Designing an antibody Fv against a bacterial DUF4430 domain-containing protein

Target sequence: MFNSTKVRTAITALAVSVTAFAGVAGAQAAGKSDTKVSIKGDNGDYYGYVKSSDADNCANGRLVKVFKQKGSDQDPKHDLKIGTDTAQPNGTKYMWAIGNSGYKHGKFYAKVGKTDMCKGATSKTIER

Starting antibody: VH: EVQLVESGGGLVQPKGSLKLSCAASGFTFSDYFMNWVRQAPGKGLEWVARINKKRFSYATYYADSVKDRFTISRDDSQSMLYLQMNNLKTEDTAMYYCVRKTFGVADGVTTRYFDYWGQGTLVTVSA VL: DIQMTQSTSSLSASLGDRVTISCRASQDIENFLNWYQQKPDGTVKVLIYYASNLASGVPSRFSGSGSGTDYSLTISNLEQEDIATYFCQQGLTASLTFGGGTKLEIK

Modelled complex:
Amino acid sequence: MFNSTKVRTAITALAVSVTAFAGVAGAQAAGKSDTKVSIKGDNGDYYGYVKSSDADNCANGRLVKVFKQKGSDQDPKHDLKIGTDTAQPNGTKYMWAIGNSGYKHGKFYAKVGKTDMCKGATSKTIER
Amino acid sequence: EVQLVESGGGLVQPKGSLKLSCAASGFTFSDYFMNWVRQAPGKGLEWVARINKKRFSYATYYADSVKDRFTISRDDSQSMLYLQMNNLKTEDTAMYYCVRKTFGVADGVTTRYFDYWGQGTLVTVSA
Amino acid sequence: DIQMTQSTSSLSASLGDRVTISCRASQDIENFLNWYQQKPDGTVKVLIYYASNLASGVPSRFSGSGSGTDYSLTISNLEQEDIATYFCQQGLTASLTFGGGTKLEIK
């Protein structure tokens, strides 16, 4: 299991640099790595992968939230969050999984939020 | 009734090996992620290992403290969970629990927790 | 990873008391918080999941509350069988980290 002590300190270094030149705040946005998240589902099991060019910081241990979509558009603030997982190594990829959710039918998608070092991402919606 | 019964604990010397077993009954074993959790004397609970179900390729995960020394496995046809423990250390002395992980629904959210625990089997690693 | 802290390692109370056991997470765990009871004989059962939901067969004198980083287990009208050690556990991430436990004794 991950002892997820991988707190993203790169923003701290950038914030220190920004403080030396300009002070505050803007260091949080600089240089974030891209993220992609995928979703598959079958019979109430939902699973997928997180990918990033900076996998150690942005895929390994990355928190994934899974939603049941209520309307025609993805709306994480109002859609039903049906569970979470952190992506863990599975061969060369980083897999997340939620088993036996009880949600066998509907529209579903996965979302990863932005972090200090990593851009957020949202999967496409699957219907089941 | 759900039952989890561990066996195979005992006294072993450092650098020795031991294999724990857990016999499951009262539920469809193959539908569940299974875990080992341990407790050293006078200490708290420590998760040790997990094995996922067949859909997730029986993927296995380990606490850093046991990685590369312990191997979790399962036999779904016999409803058995195993823990092979190699290169044992005195700090591995603990009660070892076989634990079922479930995904329950609360307020519309699927959550995970350990809903059934075995009685435990004691492993003592002593020079 | 997420550290779970139970700042009180043991406490004593009288039968009939209302007892509150606290648990703090190192980051927001979004109500993914479970409570377990370990009896003196070593048997463990789940009491509460998702912060406030009683597991099957758990007496209603147990309740859970909290949000964000701060969570509590409350036992109303303490009974003799409630002598146990109580562990919180975060369920947000796959690591499922436990707190250190709070041993409850009855005077």

The site lies mostly on target strands, taking in Asp42 to Tyr47, Lys81 to Asn90, and a stretch that runs from Met95 into a loop at Gly99. Antibody residues carry H: (heavy) or L: (light), target residues have no prefix, and numbering is sequential along each chain. All structures and binding effects here are computed, not measured. Each step modifies the incumbent, the best design so far.

1. Problem: H:Val109 in CDR-H3 only grazes Lys81, Ile82, Gly83 and Tyr103. What does H:Val109→Gly do? Solution: Predicted binding is about the same, and the starting design stays. Glycine brushes Leu80 and Lys81, while its neighbours gain a backbone hydrogen bond to Lys81 and lose one to Tyr103, along with packing on Ser101. These shifts may cancel.

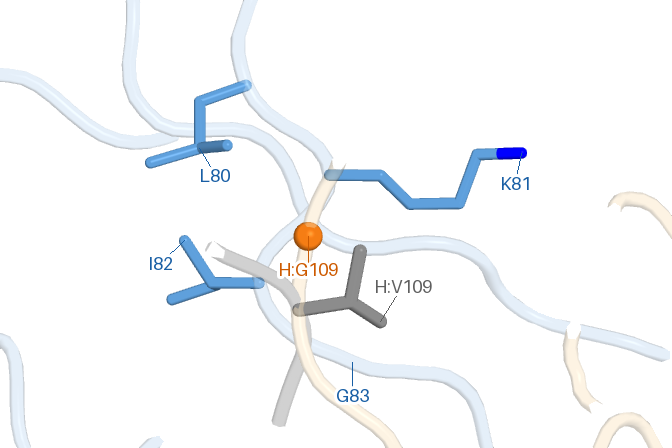
H:Val109→Gly, with the old side chain gray, the new residue orange, and target Leu80 to Gly83 blue. The close-ups each come from a single predicted structure, whose polar contacts are dashed; the discussion ignores those that don't recur across predictions.

2. Problem: H:Arg112 in CDR-H3 forms a salt bridge with Asp85 and hydrogen-bonds to the Thr84 backbone. How does H:Arg112→Tyr fare? Solution: It is predicted to weaken binding, so arginine stays. Tyrosine lies against Ile98 and Gly99 and bonds to the Gly99 backbone, while H:Phe103 loses its packing on both. The new contacts probably cannot replace the charge pair.

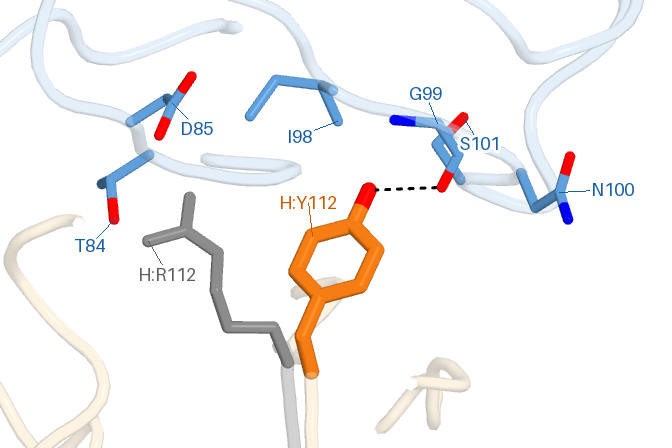
H:Arg112→Tyr with target Thr84, Asp85, Ile98 and Gly99.

3. Problem: H:Lys53 in CDR-H2 makes a salt bridge with Asp45 and a hydrogen bond to Asn100. What follows from H:Lys53→Tyr? Solution: The modelled interaction gets stronger, making this the incumbent. Tyrosine hydrogen-bonds to Asp45, but with the salt bridge and the Asn100 bond gone, the contacts do not explain the gain.

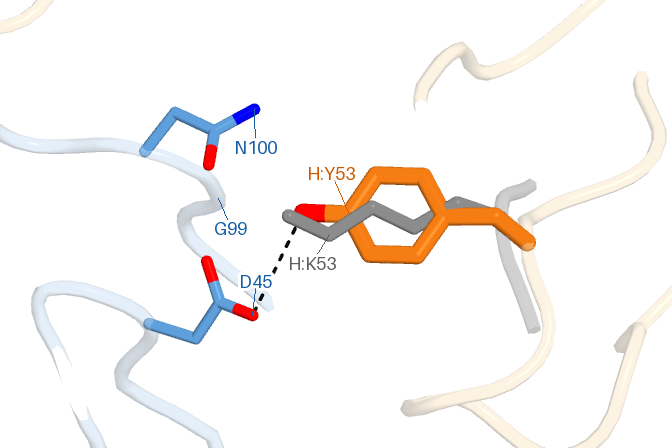
H:Lys53→Tyr near target Asp45, Gly99 and Asn100.

4. Problem: H:Phe56 in CDR-H2 rests against Asp45, Tyr47, Met95, Ala97 and Gly99. What happens with H:Phe56→Tyr? Solution: The substitution is expected to hurt and is dropped. The ring keeps only Tyr47, Met95 and Ala97, and H:Thr110 loses its bond to the Ser101 backbone. Accommodating a hydroxyl may shift the ring on this largely nonpolar patch.

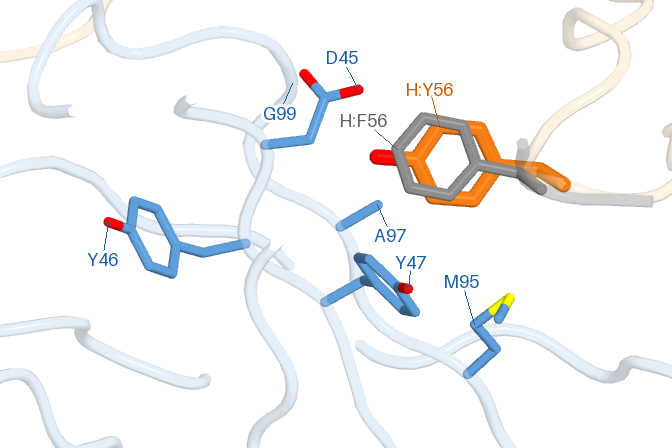
H:Phe56→Tyr among target Asp45, Tyr47, Met95, Ala97 and Gly99.

5. Problem: L:Ala94 in CDR-L3 touches Gln88 and bonds through its backbone to Thr86. What is the effect of L:Ala94→Ser? Solution: It is predicted to strengthen binding and is carried forward. Serine keeps those contacts and adds hydrogen bonds to Asp85, Thr86 and Gln88. A small hydroxyl side chain appears to suit this polar strand.

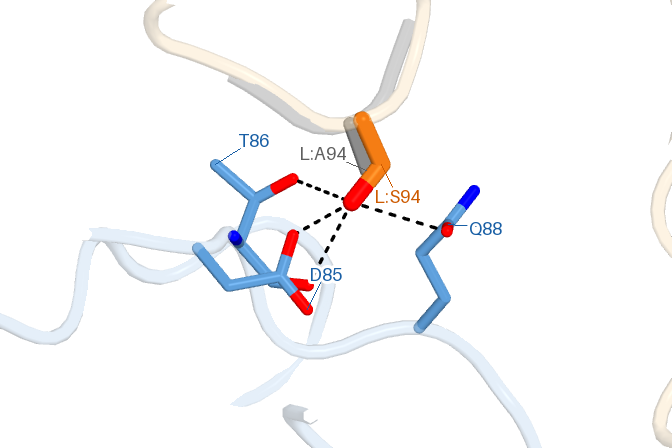
L:Ala94→Ser beside target Asp85, Thr86 and Gln88.

6. Problem: L:Phe32 in CDR-L1 lies against Thr84. What comes of L:Phe32→Tyr? Solution: The modelled interaction gets much weaker, and the incumbent stands. Tyrosine still lies against Thr84, so the contacts leave this large loss unexplained.

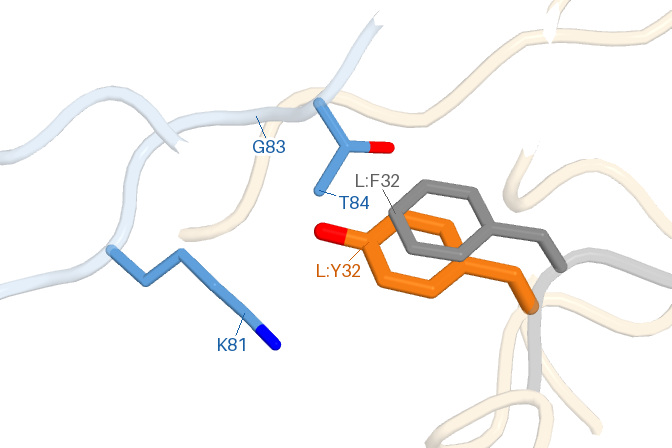
L:Phe32→Tyr with target Lys81, Gly83 and Thr84.

7. Problem: H:Val109 skims Lys81 to Gly83, and H:Thr110 bonds to the Ile82 and Ser101 backbones while packing against Ile98 and Ser101. L:Phe32 contacts Thr84, and L:Thr93 contacts Thr86. What do H:Val109→Ile, H:Thr110→Val, L:Phe32→Gln and L:Thr93→Gly do together? Solution: The set is expected to help, and all four join the incumbent. H:Ile109 packs against Ile82. H:Val110 gives up the hydroxyl's bonds but retains its packing and its backbone pairing with Ile82. Both new light-chain residues make only faint contact. Elsewhere, H:Thr60 bonds to Asn90 and H:Tyr61 reaches Pro89 and Asn90, while H:Asp31 loses Asn100 and H:Phe56 loses Met95 and Gly99. The new packing may contribute, but no single substitution can be credited.

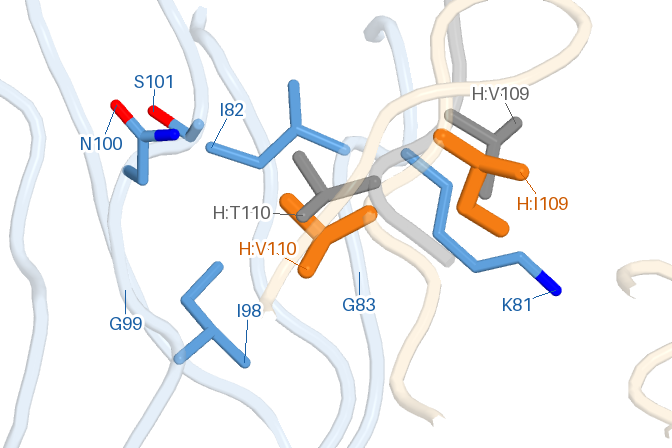
H:Thr110→Val and H:Val109→Ile with target Ile82, Ile98 and Ser101.

8. Problem: H:Phe103 in CDR-H3 covers Ile98 and Gly99. How does H:Phe103→Trp compare? Solution: Predicted binding hardly moves, so phenylalanine remains. The larger ring also reaches Asn100, and L:Glu30 gains a salt bridge with Lys65, but H:Tyr53 loses its bond to Asp45, possibly an even trade.

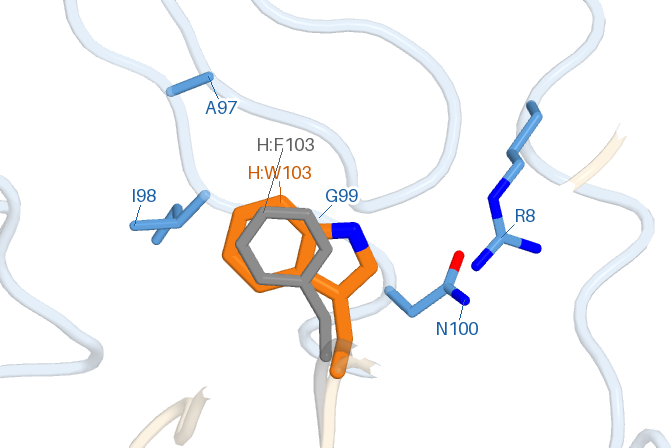
H:Phe103→Trp near target Ala97 to Asn100, with the old binder laid onto the new pose.

9. Problem: H:Val110 pairs with the Ile82 backbone and touches Ile98 and Ser101. What does the reversal H:Val110→Thr do? Solution: The modelled interaction is essentially unchanged, and valine stays. Threonine keeps the pairing and the Ile98 contact, adding a side-chain bond to the Ile82 backbone. Either small branched residue seems to fit, suggesting that the gain in step 7 does not depend on valine.

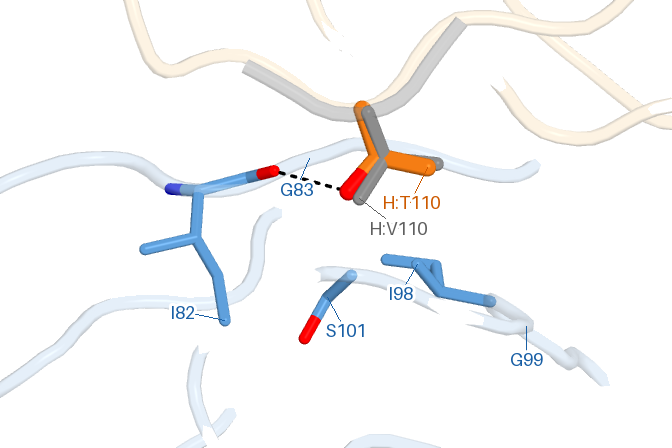
H:Val110→Thr beside target Ile82, Ile98 and Ser101.

10. Problem: H:Tyr53 leans on Asp45 and hydrogen-bonds to it. What about the reversal H:Tyr53→Lys? Solution: No clear change in binding is predicted, and tyrosine is retained. Lysine restores the Asp45 salt bridge, and H:Arg55 gains a bond to the Asp42 backbone. Tyrosine's advantage in step 3 apparently depends on the surrounding design.

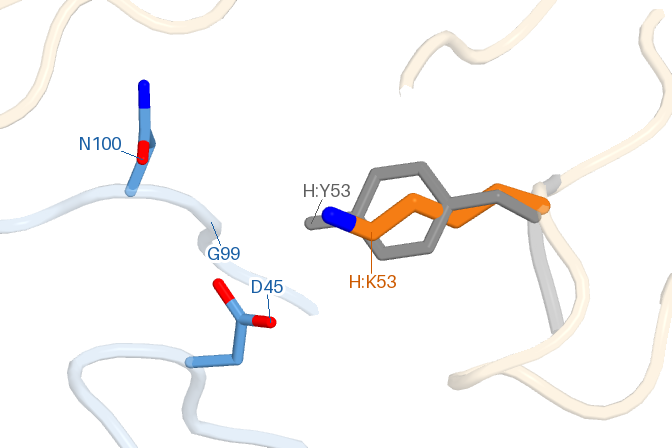
H:Tyr53→Lys with target Asp45, Gly99 and Asn100.

11. Problem: With H:Tyr53 still bonded to Asp45, how does H:Tyr53→Arg fare? Solution: It is expected neither to help nor to hurt, and is not adopted. Arginine forms a salt bridge with Asp45 and a hydrogen bond to Asn100. In this design, several hydrogen-bond donors seem to serve Asp45 comparably.

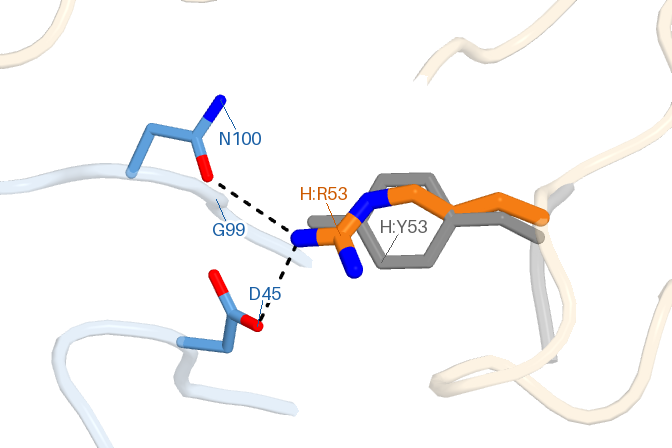
H:Tyr53→Arg near target Asp45, Gly99 and Asn100.

12. Problem: H:Ala59 in CDR-H2 just brushes Asn90. What results from H:Ala59→Ser? Solution: Computed binding stays about level, and so alanine remains. Serine also only brushes Asn90, although H:Tyr61 picks up Met95. The position is probably too peripheral for a hydroxyl to matter.

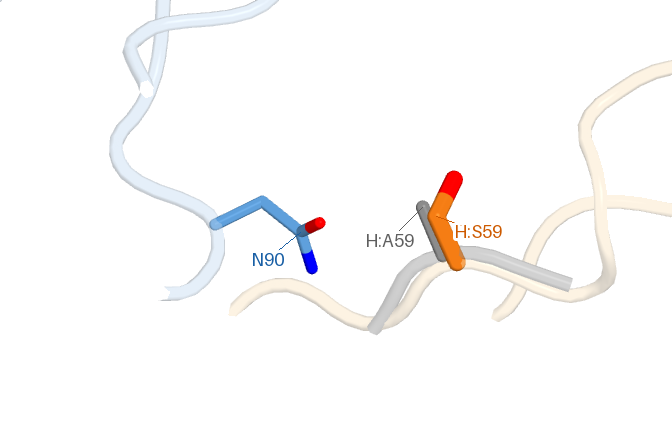
H:Ala59→Ser beside target Asn90.

13. Problem: H:Val110 sits against Ile98 and Ser101, its backbone paired with Ile82. What does H:Val110→Phe bring? Solution: Weaker binding is predicted, and valine is kept. Phenylalanine has the same partners, but H:Phe103 loses Ile98, H:Tyr61 loses Pro89, and L:Ser94 loses its backbone bond to Thr86. The ring may be too bulky for a space that suits valine and threonine.

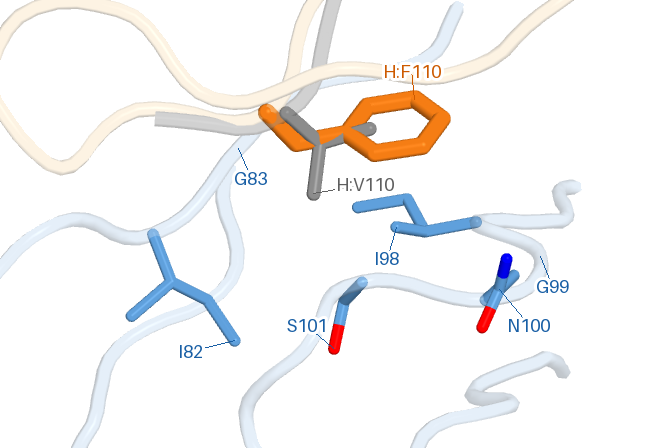
H:Val110→Phe with target Ile82, Ile98 and Ser101.

14. Problem: H:Arg112 now packs against Asp85, forms a salt bridge with it, and bonds to the Thr84 and Ala97 backbones. What follows from H:Arg112→Thr? Solution: It is predicted to weaken binding greatly and is discarded. Threonine finds no lasting target contact, while H:Val105 and H:Ile109 lose their packing on Ser101 and Ile82. As in step 2, arginine's reach and charge seem hard to replace.

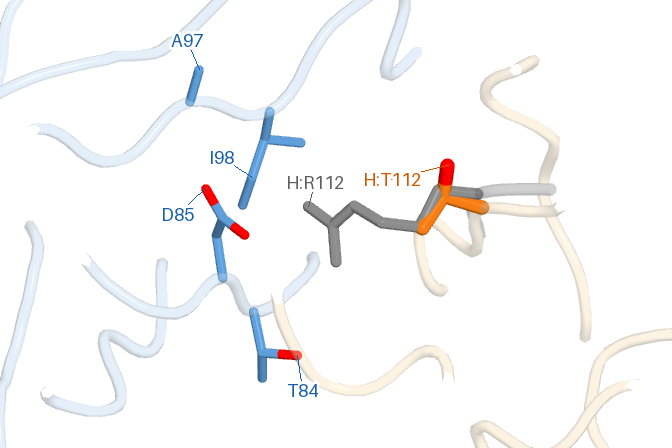
H:Arg112→Thr with target Thr84, Asp85, Ala97 and Ile98.

15. Problem: H:Gly108 in CDR-H3 bonds through its backbone to Tyr103. What is the effect of H:Gly108→Tyr? Solution: The modelled interaction is about as strong as before, and glycine stays. The backbone bond survives and the ring meets Leu80. There appears to be room for a side chain here, but little reward.

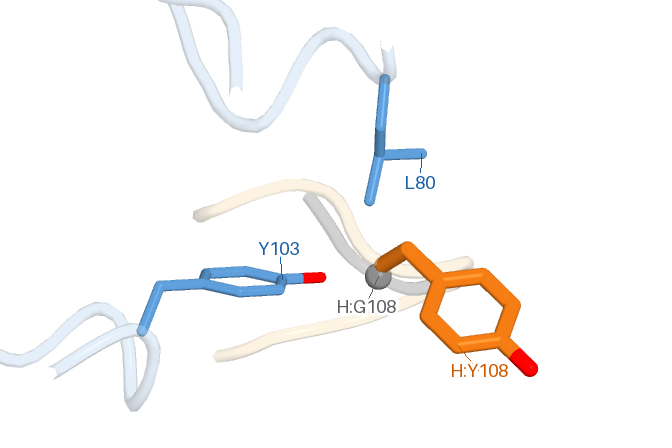
H:Gly108→Tyr near target Leu80 and Tyr103.

The best design is the incumbent from step 7, which has a confidently modelled interface and is predicted to bind far better than the start. It carries H:Lys53→Tyr, H:Val109→Ile, H:Thr110→Val, L:Phe32→Gln, L:Thr93→Gly and L:Ala94→Ser.

Final antibody: VH: EVQLVESGGGLVQPKGSLKLSCAASGFTFSDYFMNWVRQAPGKGLEWVARINYKRFSYATYYADSVKDRFTISRDDSQSMLYLQMNNLKTEDTAMYYCVRKTFGVADGIVTRYFDYWGQGTLVTVSA VL: DIQMTQSTSSLSASLGDRVTISCRASQDIENQLNWYQQKPDGTVKVLIYYASNLASGVPSRFSGSGSGTDYSLTISNLEQEDIATYFCQQGLGSSLTFGGGTKLEIK

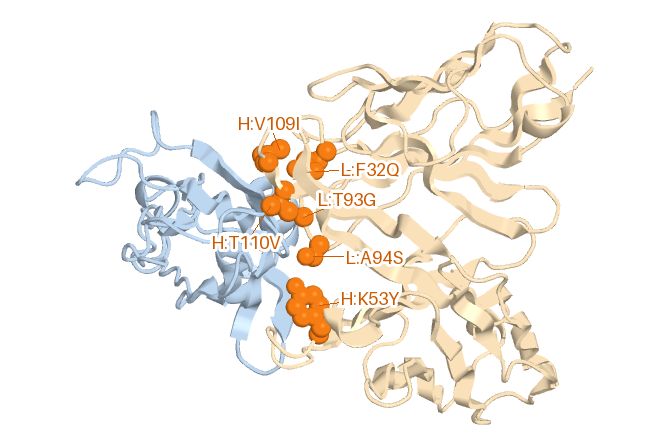
The final complex, with the target pale blue, the binder pale orange, and side chains that differ from the start as orange spheres.

Against this target, the predictions favor arginine at H:112 to meet Asp85, phenylalanine at H:56 against Tyr47 and Ala97, and serine at L:94 to hydrogen-bond along the Asp85 strand. They also favor a small branched residue at H:110, whose backbone pairs with Ile82, and a donor for Asp45 at H:53, where tyrosine, lysine and arginine end up comparable. H:Ile109, L:Gln32 and L:Gly93 are supported only as part of a group. The salt bridges from H:Arg55 to Asp42 and Asp45 and the packing of L:Leu92 against Leu63 and Thr84 appear in both the starting and final models, but no step tests them.

The predictions argue against replacing H:Arg112, putting a bulky ring at H:110, or using tyrosine at H:56 or L:32. Larger rings at H:103 and H:108 add contacts without any clear predicted benefit.